# A nanobody against a Clostridium nucleotide pyrophosphohydrolase

The starting design is a 118-residue nanobody that sits against a helical face of a nucleotide pyrophosphohydrolase from Clostridium.

Target sequence: MEQKLEALETAKNYIDNLKEGIDNIYNYISEGKENIALSLIPDFAEGIEWLSQILVLTKDVHKKDLNMDKLNDILNEVVEAIENEDYILVGDLFKYEIYETLDELQQNI

Starting binder: EVQLLESGGGEVQPGGSLRLSCAASGFTLGYYTMHWYRQAPGKQREWVSTILVSGFTRYAESVKGRFTISRDNAKNTLYLQMSSLRAEDTAVYYCARTDGSGGLPAVWGQGTLVTVKP

Predicted structure:
Amino acid sequence: MEQKLEALETAKNYIDNLKEGIDNIYNYISEGKENIALSLIPDFAEGIEWLSQILVLTKDVHKKDLNMDKLNDILNEVVEAIENEDYILVGDLFKYEIYETLDELQQNI
Amino acid sequence: EVQLLESGGGEVQPGGSLRLSCAASGFTLGYYTMHWYRQAPGKQREWVSTILVSGFTRYAESVKGRFTISRDNAKNTLYLQMSSLRAEDTAVYYCARTDGSGGLPAVWGQGTLVTVKP
Repeated sequence: MEQKLEALETAKNYIDNLKEGIDNIYNYISEGKENIALSLIPDFAEGIEWLSQILVLTKDVHKKDLNMDKLNDILNEVVEAIENEDYILVGDLFKYEIYETLDELQQNI
Repeated sequence: EVQLLESGGGEVQPGGSLRLSCAASGFTLGYYTMHWYRQAPGKQREWVSTILVSGFTRYAESVKGRFTISRDNAKNTLYLQMSSLRAEDTAVYYCARTDGSGGLPAVWGQGTLVTVKP
């Protein structure tokens, strides 16, 4: 139990790093540097995968219902936006939907 | 209180084998991305191997096929099985933890010396 609570605290703090990654992606798209922004997305996705795994592993100590369903839906929209080369939508999905979903998750940890 | 302690280093002849261990305390090793790094005398520290929470493993090209990273979550211990050792594998080997999936490790052990005799 104590080590699961520590892993949750680490995850909570790591969400700040994910938020910084979102800001970087958004800013590169806003600067017309879409290739750089897209190059950051695989690392971001790996961070999301880690977060998801920790939430599963620590489920028995959660004080609130924590799940990744909304975030996964938004990430599917990001994949579609990339396929359509709609980079403005990619940036908006990160800055305004993923960011706020992570912030809500962070507050509930 | 979070600590990593490497052991198992020593002297070995070329072509030999050695298993390094890294005991984790203060955290559950299986919740984190774990790494081995090494630093040869007079050189910069270099990445050797990574194991993700999922169990997926990665290796530096210089050690691929000769080194195997693994973990035993029941013992809270990370391992590096080294075989076909060469003189250039002589280094201090470090165990390390990254918070999240990537980036520079935040927690490091003190290291264990591996010497491959010429």

Numbering is sequential along each chain, rather than by an antibody scheme. In the binder's CDR1, T28 hydrogen-bonds to target Q3, Y31 lies against target K4, A7 and L57, and Y32 meets target T10 and W50. In CDR2, V53 rests on target Q53 and R58 forms a salt bridge with target E46. In CDR3, D99 contacts target T10, and S101 reaches target E46 and G47.

Nothing here is measured: the structures are computed, and each effect on binding is a call based on the modelled interface. Each round mutates the baseline, the best design so far.

## Round 1: G26Y and L52K

Variant G26Y/L52K is predicted to be a greatly improved binder and becomes the baseline. In CDR1, Y26 only grazes target Q3 and E6, as glycine does. In CDR2, K52 replaces a leucine lacking steady contacts and takes over the salt bridge to target E46 from binder R58. Binder Y32 also gains a hydrogen bond to target E6. The new charge pair plausibly helps, but this round cannot separate the mutations.

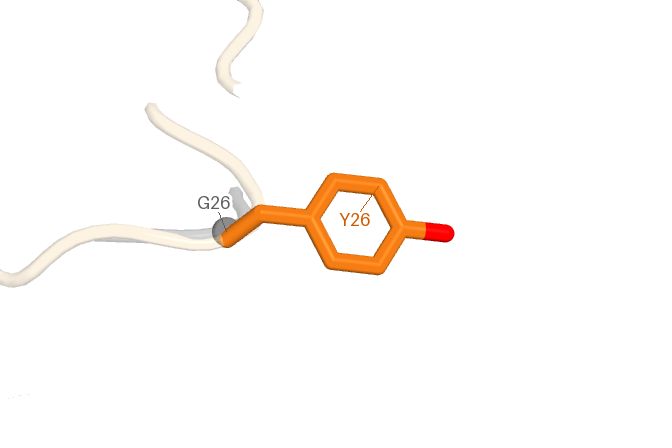
G26Y, with the old side chain gray and the new one orange; target residues, blue in close-ups, are too distant to appear here. Dashes in these pictures mark polar contacts in a single prediction; the text counts only contacts that most of the models share.

## Round 2: F27Y and Y32Q

For this binder, F27Y with Y32Q is predicted to hinder binding severely. In the baseline's CDR1, F27 skims target Q3 and E6, while Y32 hydrogen-bonds to target E6 and T10 and leans on target W50. The variant cannot be placed reliably. Glutamine may miss the ring's packing, though either mutation could be responsible.

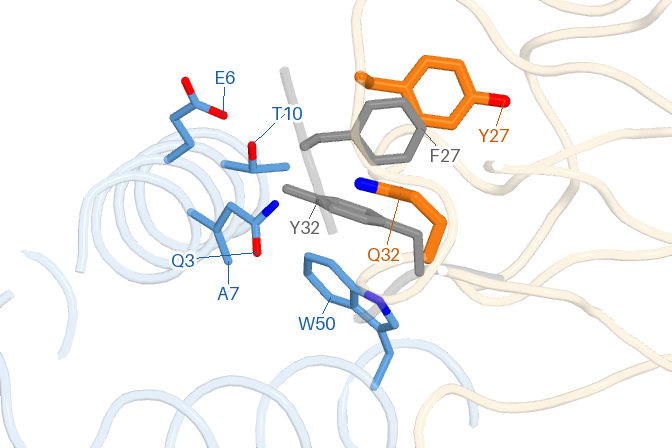
F27Y and Y32Q with target Q3, E6, A7, T10 and W50.

## Round 3: V53K and S101D

In the V53K/S101D variant, the modelled bond with the target is far weaker than in the baseline. Binder V53 normally contacts target Q53, and binder S101 sits against target E46 while hydrogen-bonding to the target's G47 backbone. No dependable pose emerges. Aspartate may be repelled by this acidic patch, but the lysine's share is unknown.

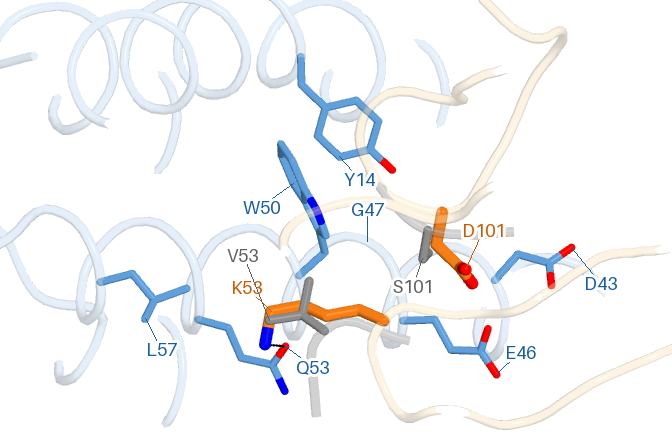
V53K and S101D with target residues including D43, E46, G47 and Q53.

## Round 4: G100F

Variant G100F behaves in the prediction as a badly compromised binder. G100, in CDR3, lightly brushes target Y14 and W50. With phenylalanine the placement becomes uncertain, suggesting that there is no room for a ring or that the loop needs glycine's flexibility.

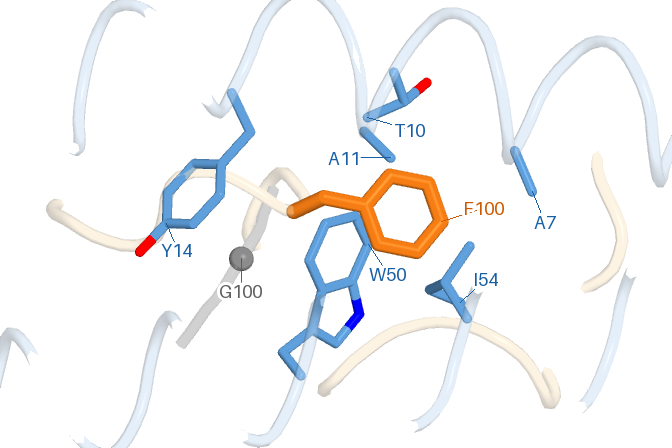
G100F laid onto the earlier pose, with target residues including Y14, W50 and I54.

## Round 5: T33I

For this binder, T33I is computed to be roughly binding-neutral, so the baseline stands. T33, in CDR1, has no persistent target contact. Isoleucine just reaches target W50, while binder Y31 loses contact with target I54. The added hydrophobic surface seems to bring no net benefit.

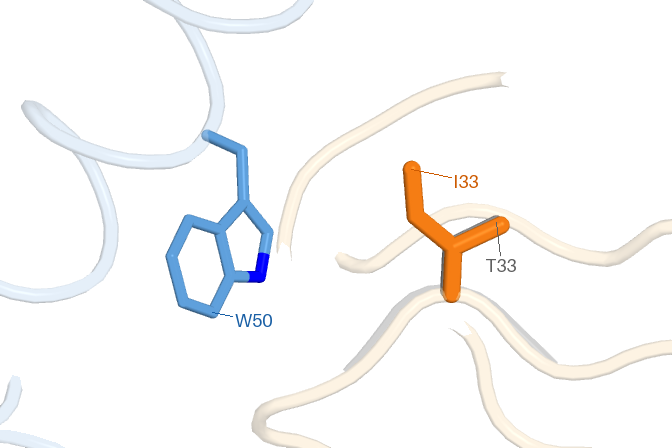
T33I beside target W50.

## Round 6: V53T and T98D

In the V53T/T98D variant, predicted binding is far weaker than in the baseline. Threonine puts a hydroxyl where binder V53 meets target Q53, and aspartate adds charge at a CDR3 position without a steady target partner. The resulting pose is too uncertain for contacts to explain the loss or apportion it.

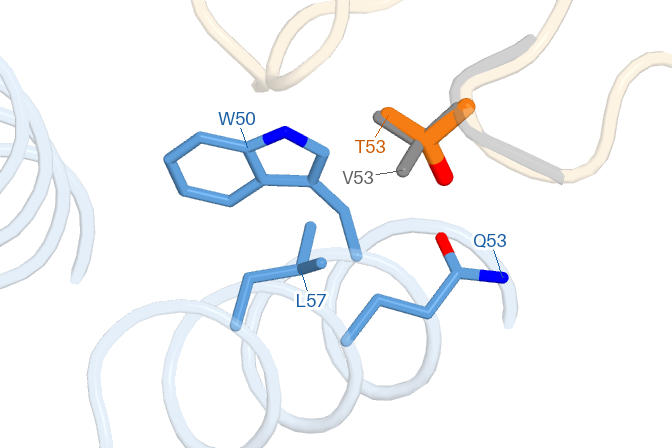
V53T laid onto the earlier pose, with target W50, Q53 and L57.

## Round 7: G100I

Variant G100I is expected to be a much poorer binder. Glycine's light contact with target Y14 and W50 gives way to an unreliable pose. A branched aliphatic side chain thus fares like the aromatic one, again pointing to limited space or a backbone that needs glycine.

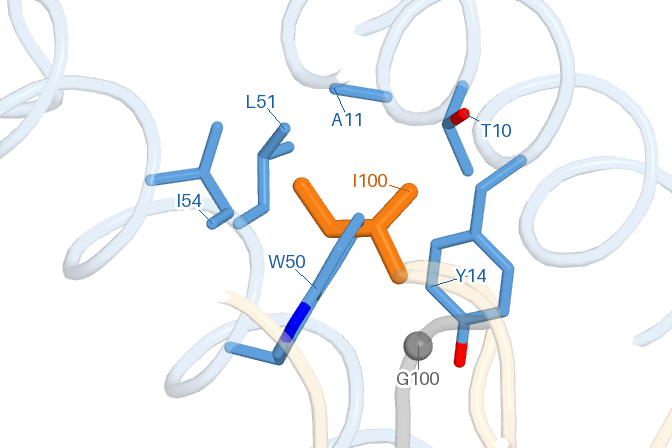
G100I laid onto the earlier pose, with target residues including Y14, W50 and L51.

## Round 8: V53W

For this binder, V53W is predicted to help binding, and it joins the baseline. Valine contacts only target Q53, whereas tryptophan spreads across target E49, W50 and Q53. This broader packing along the helix apparently outweighs the losses elsewhere: binder Y31 leaves target K4, and binder Y32 and S101 give up hydrogen bonds to target T10 and G47, respectively.

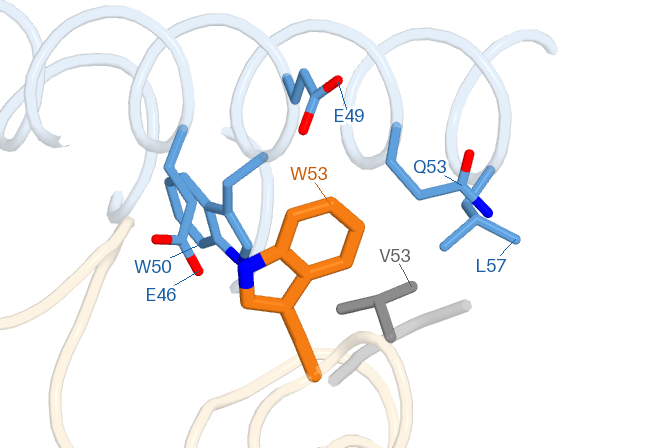
V53W with target E46, E49, W50, Q53 and L57.

## Round 9: Y26P and F27Y

In the Y26P/F27Y variant, the computed bond with the target is much weaker than in the baseline. Both CDR1 positions remain marginal: P26 keeps only a faint contact with target Q3, and Y27 grazes target Q3 and E6 as phenylalanine does. Binder framework residue V2 loses its contact with target E6. These small shifts hardly explain so large a drop; proline may strain the loop, or the added hydroxyl may fit poorly.

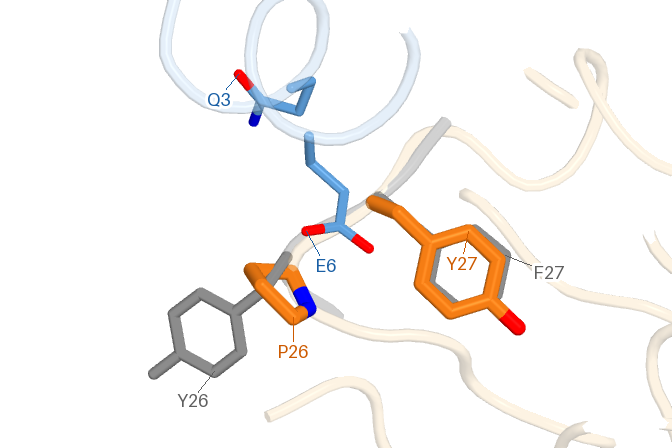
Y26P and F27Y with target Q3 and E6.

## Round 10: W53T

Variant W53T is modelled as a compromised binder. Threonine hydrogen-bonds to target Q53 but gives up the indole's coverage of target E49, W50 and Q53. Binder Y32 gains contact with target A7 and a hydrogen bond to target T10, while binder S101 loses one to target Y14. Broad packing appears more valuable here than a small polar contact.

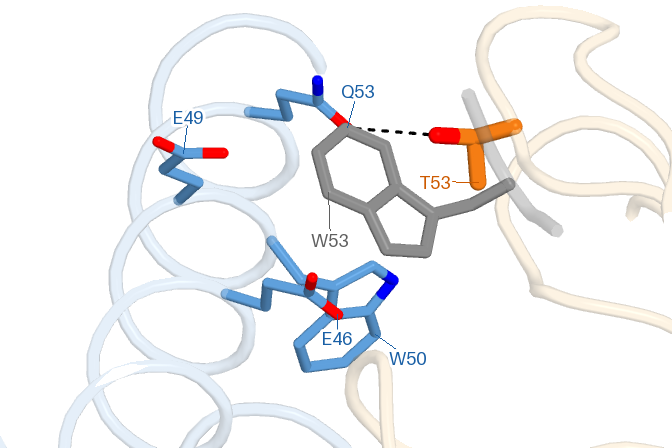
W53T with target E46, E49, W50 and Q53.

## Round 11: Y32R

For this binder, Y32R is expected to hinder binding greatly. The baseline's tyrosine lies against target W50, whereas the arginine variant finds no trustworthy placement. Although target E6 is nearby, a flexible cation seems a poor substitute for the ring.

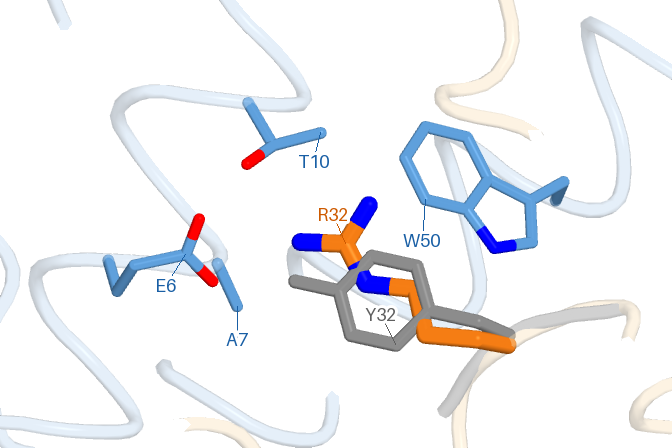
Y32R laid onto the earlier pose, with target E6, A7, T10 and W50.

## Round 12: W53I and G100I

In the W53I/G100I variant, predicted binding falls far below the baseline's. The mutations remove the indole from target E49, W50 and Q53 and add bulk near target Y14, leaving the pose unresolved. G100I alone is very costly in round 7 and could suffice here, so little can be inferred about W53I.

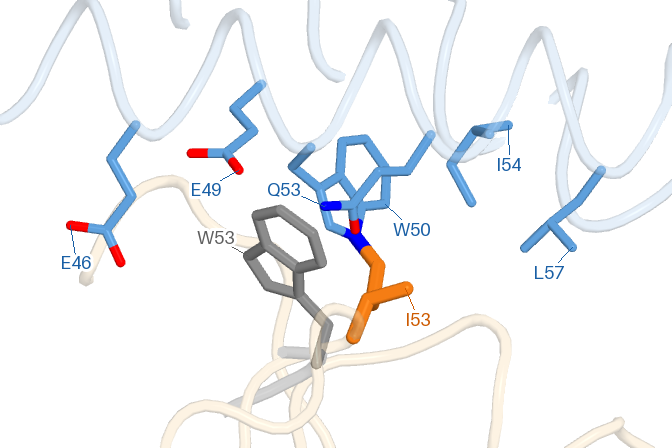
W53I with target residues including E49, W50 and Q53.

## Round 13: Y31R

Variant Y31R is predicted to be a severely compromised binder. In CDR1, Y31 covers target A7, I54 and L57, and its backbone hydrogen-bonds to target W50. The arginine variant has no reliable pose, plausibly because a charged group suits this nonpolar patch poorly.

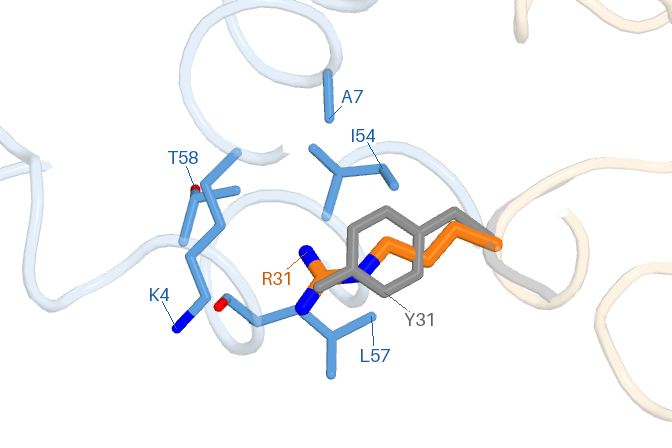
Y31R laid onto the earlier pose, with target K4, A7, I54, L57 and T58.

## Round 14: A106S

For this binder, A106S is computed to help binding and is carried forward. Neither residue at this CDR3 position holds a steady contact with the target. Elsewhere, binder F27 settles against target E6, and binder Y32 regains its hydrogen bond to target T10. The benefit is presumably indirect, perhaps through loop shape.

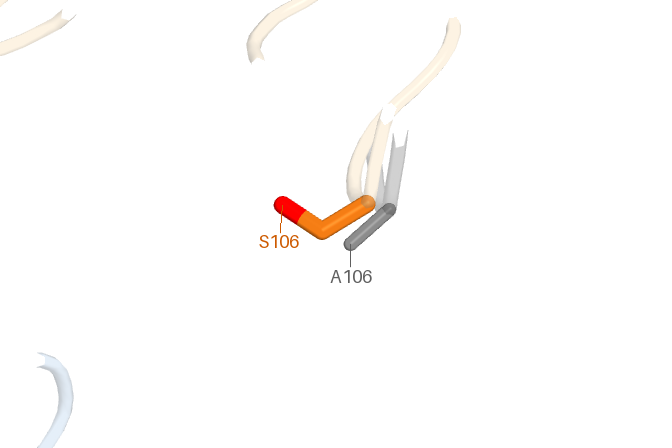
A106S, with no target residue near enough to be drawn.

## Round 15: Y31A and K52V

In the Y31A/K52V variant, the modelled bond with the target is far weaker than in the baseline. Alanine removes the ring covering target A7, I54 and L57, and valine removes the charge paired with target E46. The binder can no longer be placed with confidence, and either loss may contribute.

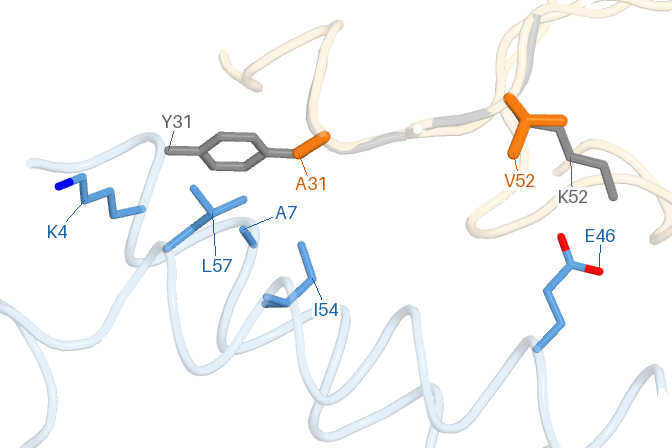
Y31A and K52V laid onto the earlier pose, with target K4, A7, E46, I54 and L57.

## Round 16: F27K

Variant F27K is expected to be a poorer binder. Phenylalanine rests against target E6, but lysine forms no salt bridge there and only brushes target Q3. Binder Y26 gains packing with target Q3 and E6, binder T28 trades a hydrogen bond to target Q3 for packing, and binder Y32 loses its hold on target T10. The phenyl ring may help organize CDR1.

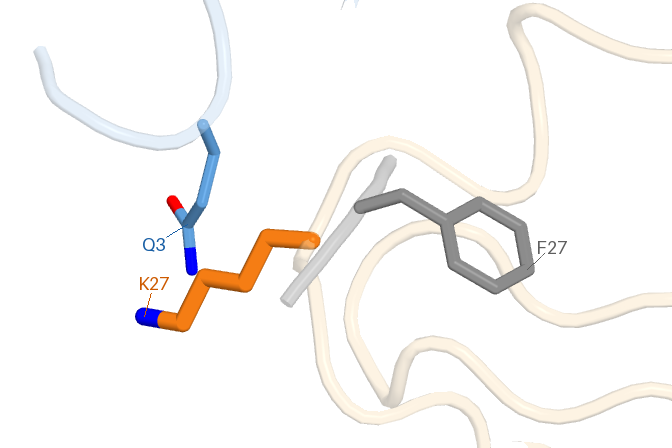
F27K with target Q3, the old binder laid onto the new pose.

## Round 17: K52L

For this binder, K52L is predicted to hinder binding. Restoring leucine removes the salt bridge to target E46 and supplies no lasting contact. Binder S101 regains its hydrogen bond to target G47, but binder F27 loses its packing with target E6, and binder Y32 its hydrogen bond to target T10. This reversal isolates the lysine and supports a contribution from it in round 1.

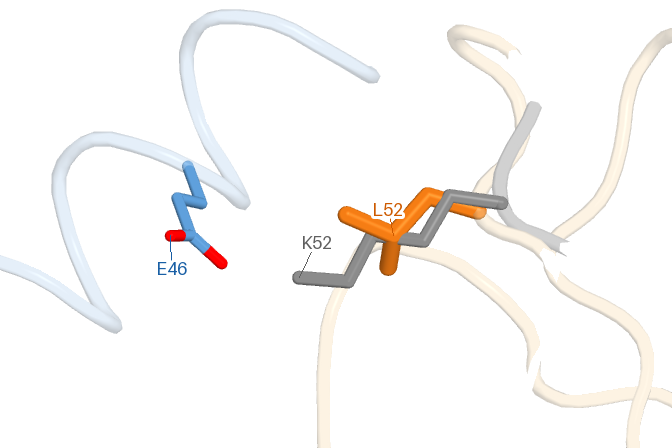
K52L with target E46.

## What the target wants from a binder

The best design overall is the round 14 variant, carrying G26Y, L52K, V53W and A106S. It is predicted to bind far better than the start, and its interface is modelled with confidence.

Final binder: EVQLLESGGGEVQPGGSLRLSCAASYFTLGYYTMHWYRQAPGKQREWVSTIKWSGFTRYAESVKGRFTISRDNAKNTLYLQMSSLRAEDTAVYYCARTDGSGGLPSVWGQGTLVTVKP

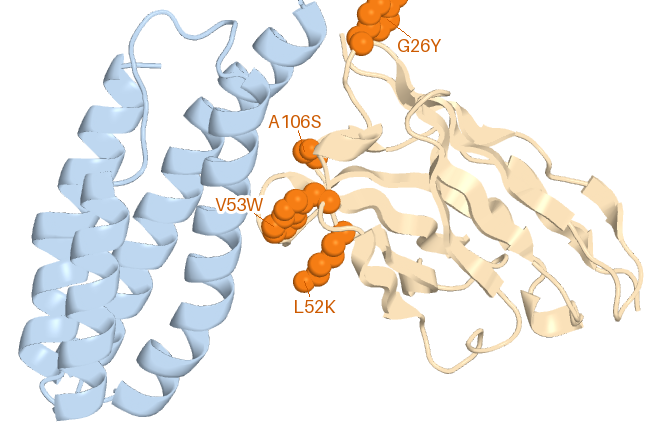
The final complex, with the target pale blue, the binder pale orange and side chains that differ from the start as orange spheres.

The predictions favor aromatic side chains around target W50: binder Y31 over the target's nonpolar A7, I54 and L57, binder Y32 against target T10 and W50, and binder W53 across target E49, W50 and Q53. They also favor binder F27 beside target E6 and a positive charge at binder position 52, facing target E46. Serine is preferred to alanine at binder position 106, while the value of G26Y alone is untested.

Polar contacts complete the modelled interface, though none is tested in isolation. Binder R97 forms a salt bridge with target E6, binder T28 hydrogen-bonds to target Q3, and binder S101 to target Y14 and the target's D43 backbone.

On the binder, the predictions disfavor bulk in place of G100, basic residues in place of the rings at 27, 31 and 32, threonine in place of W53, and loss of the charge at 52.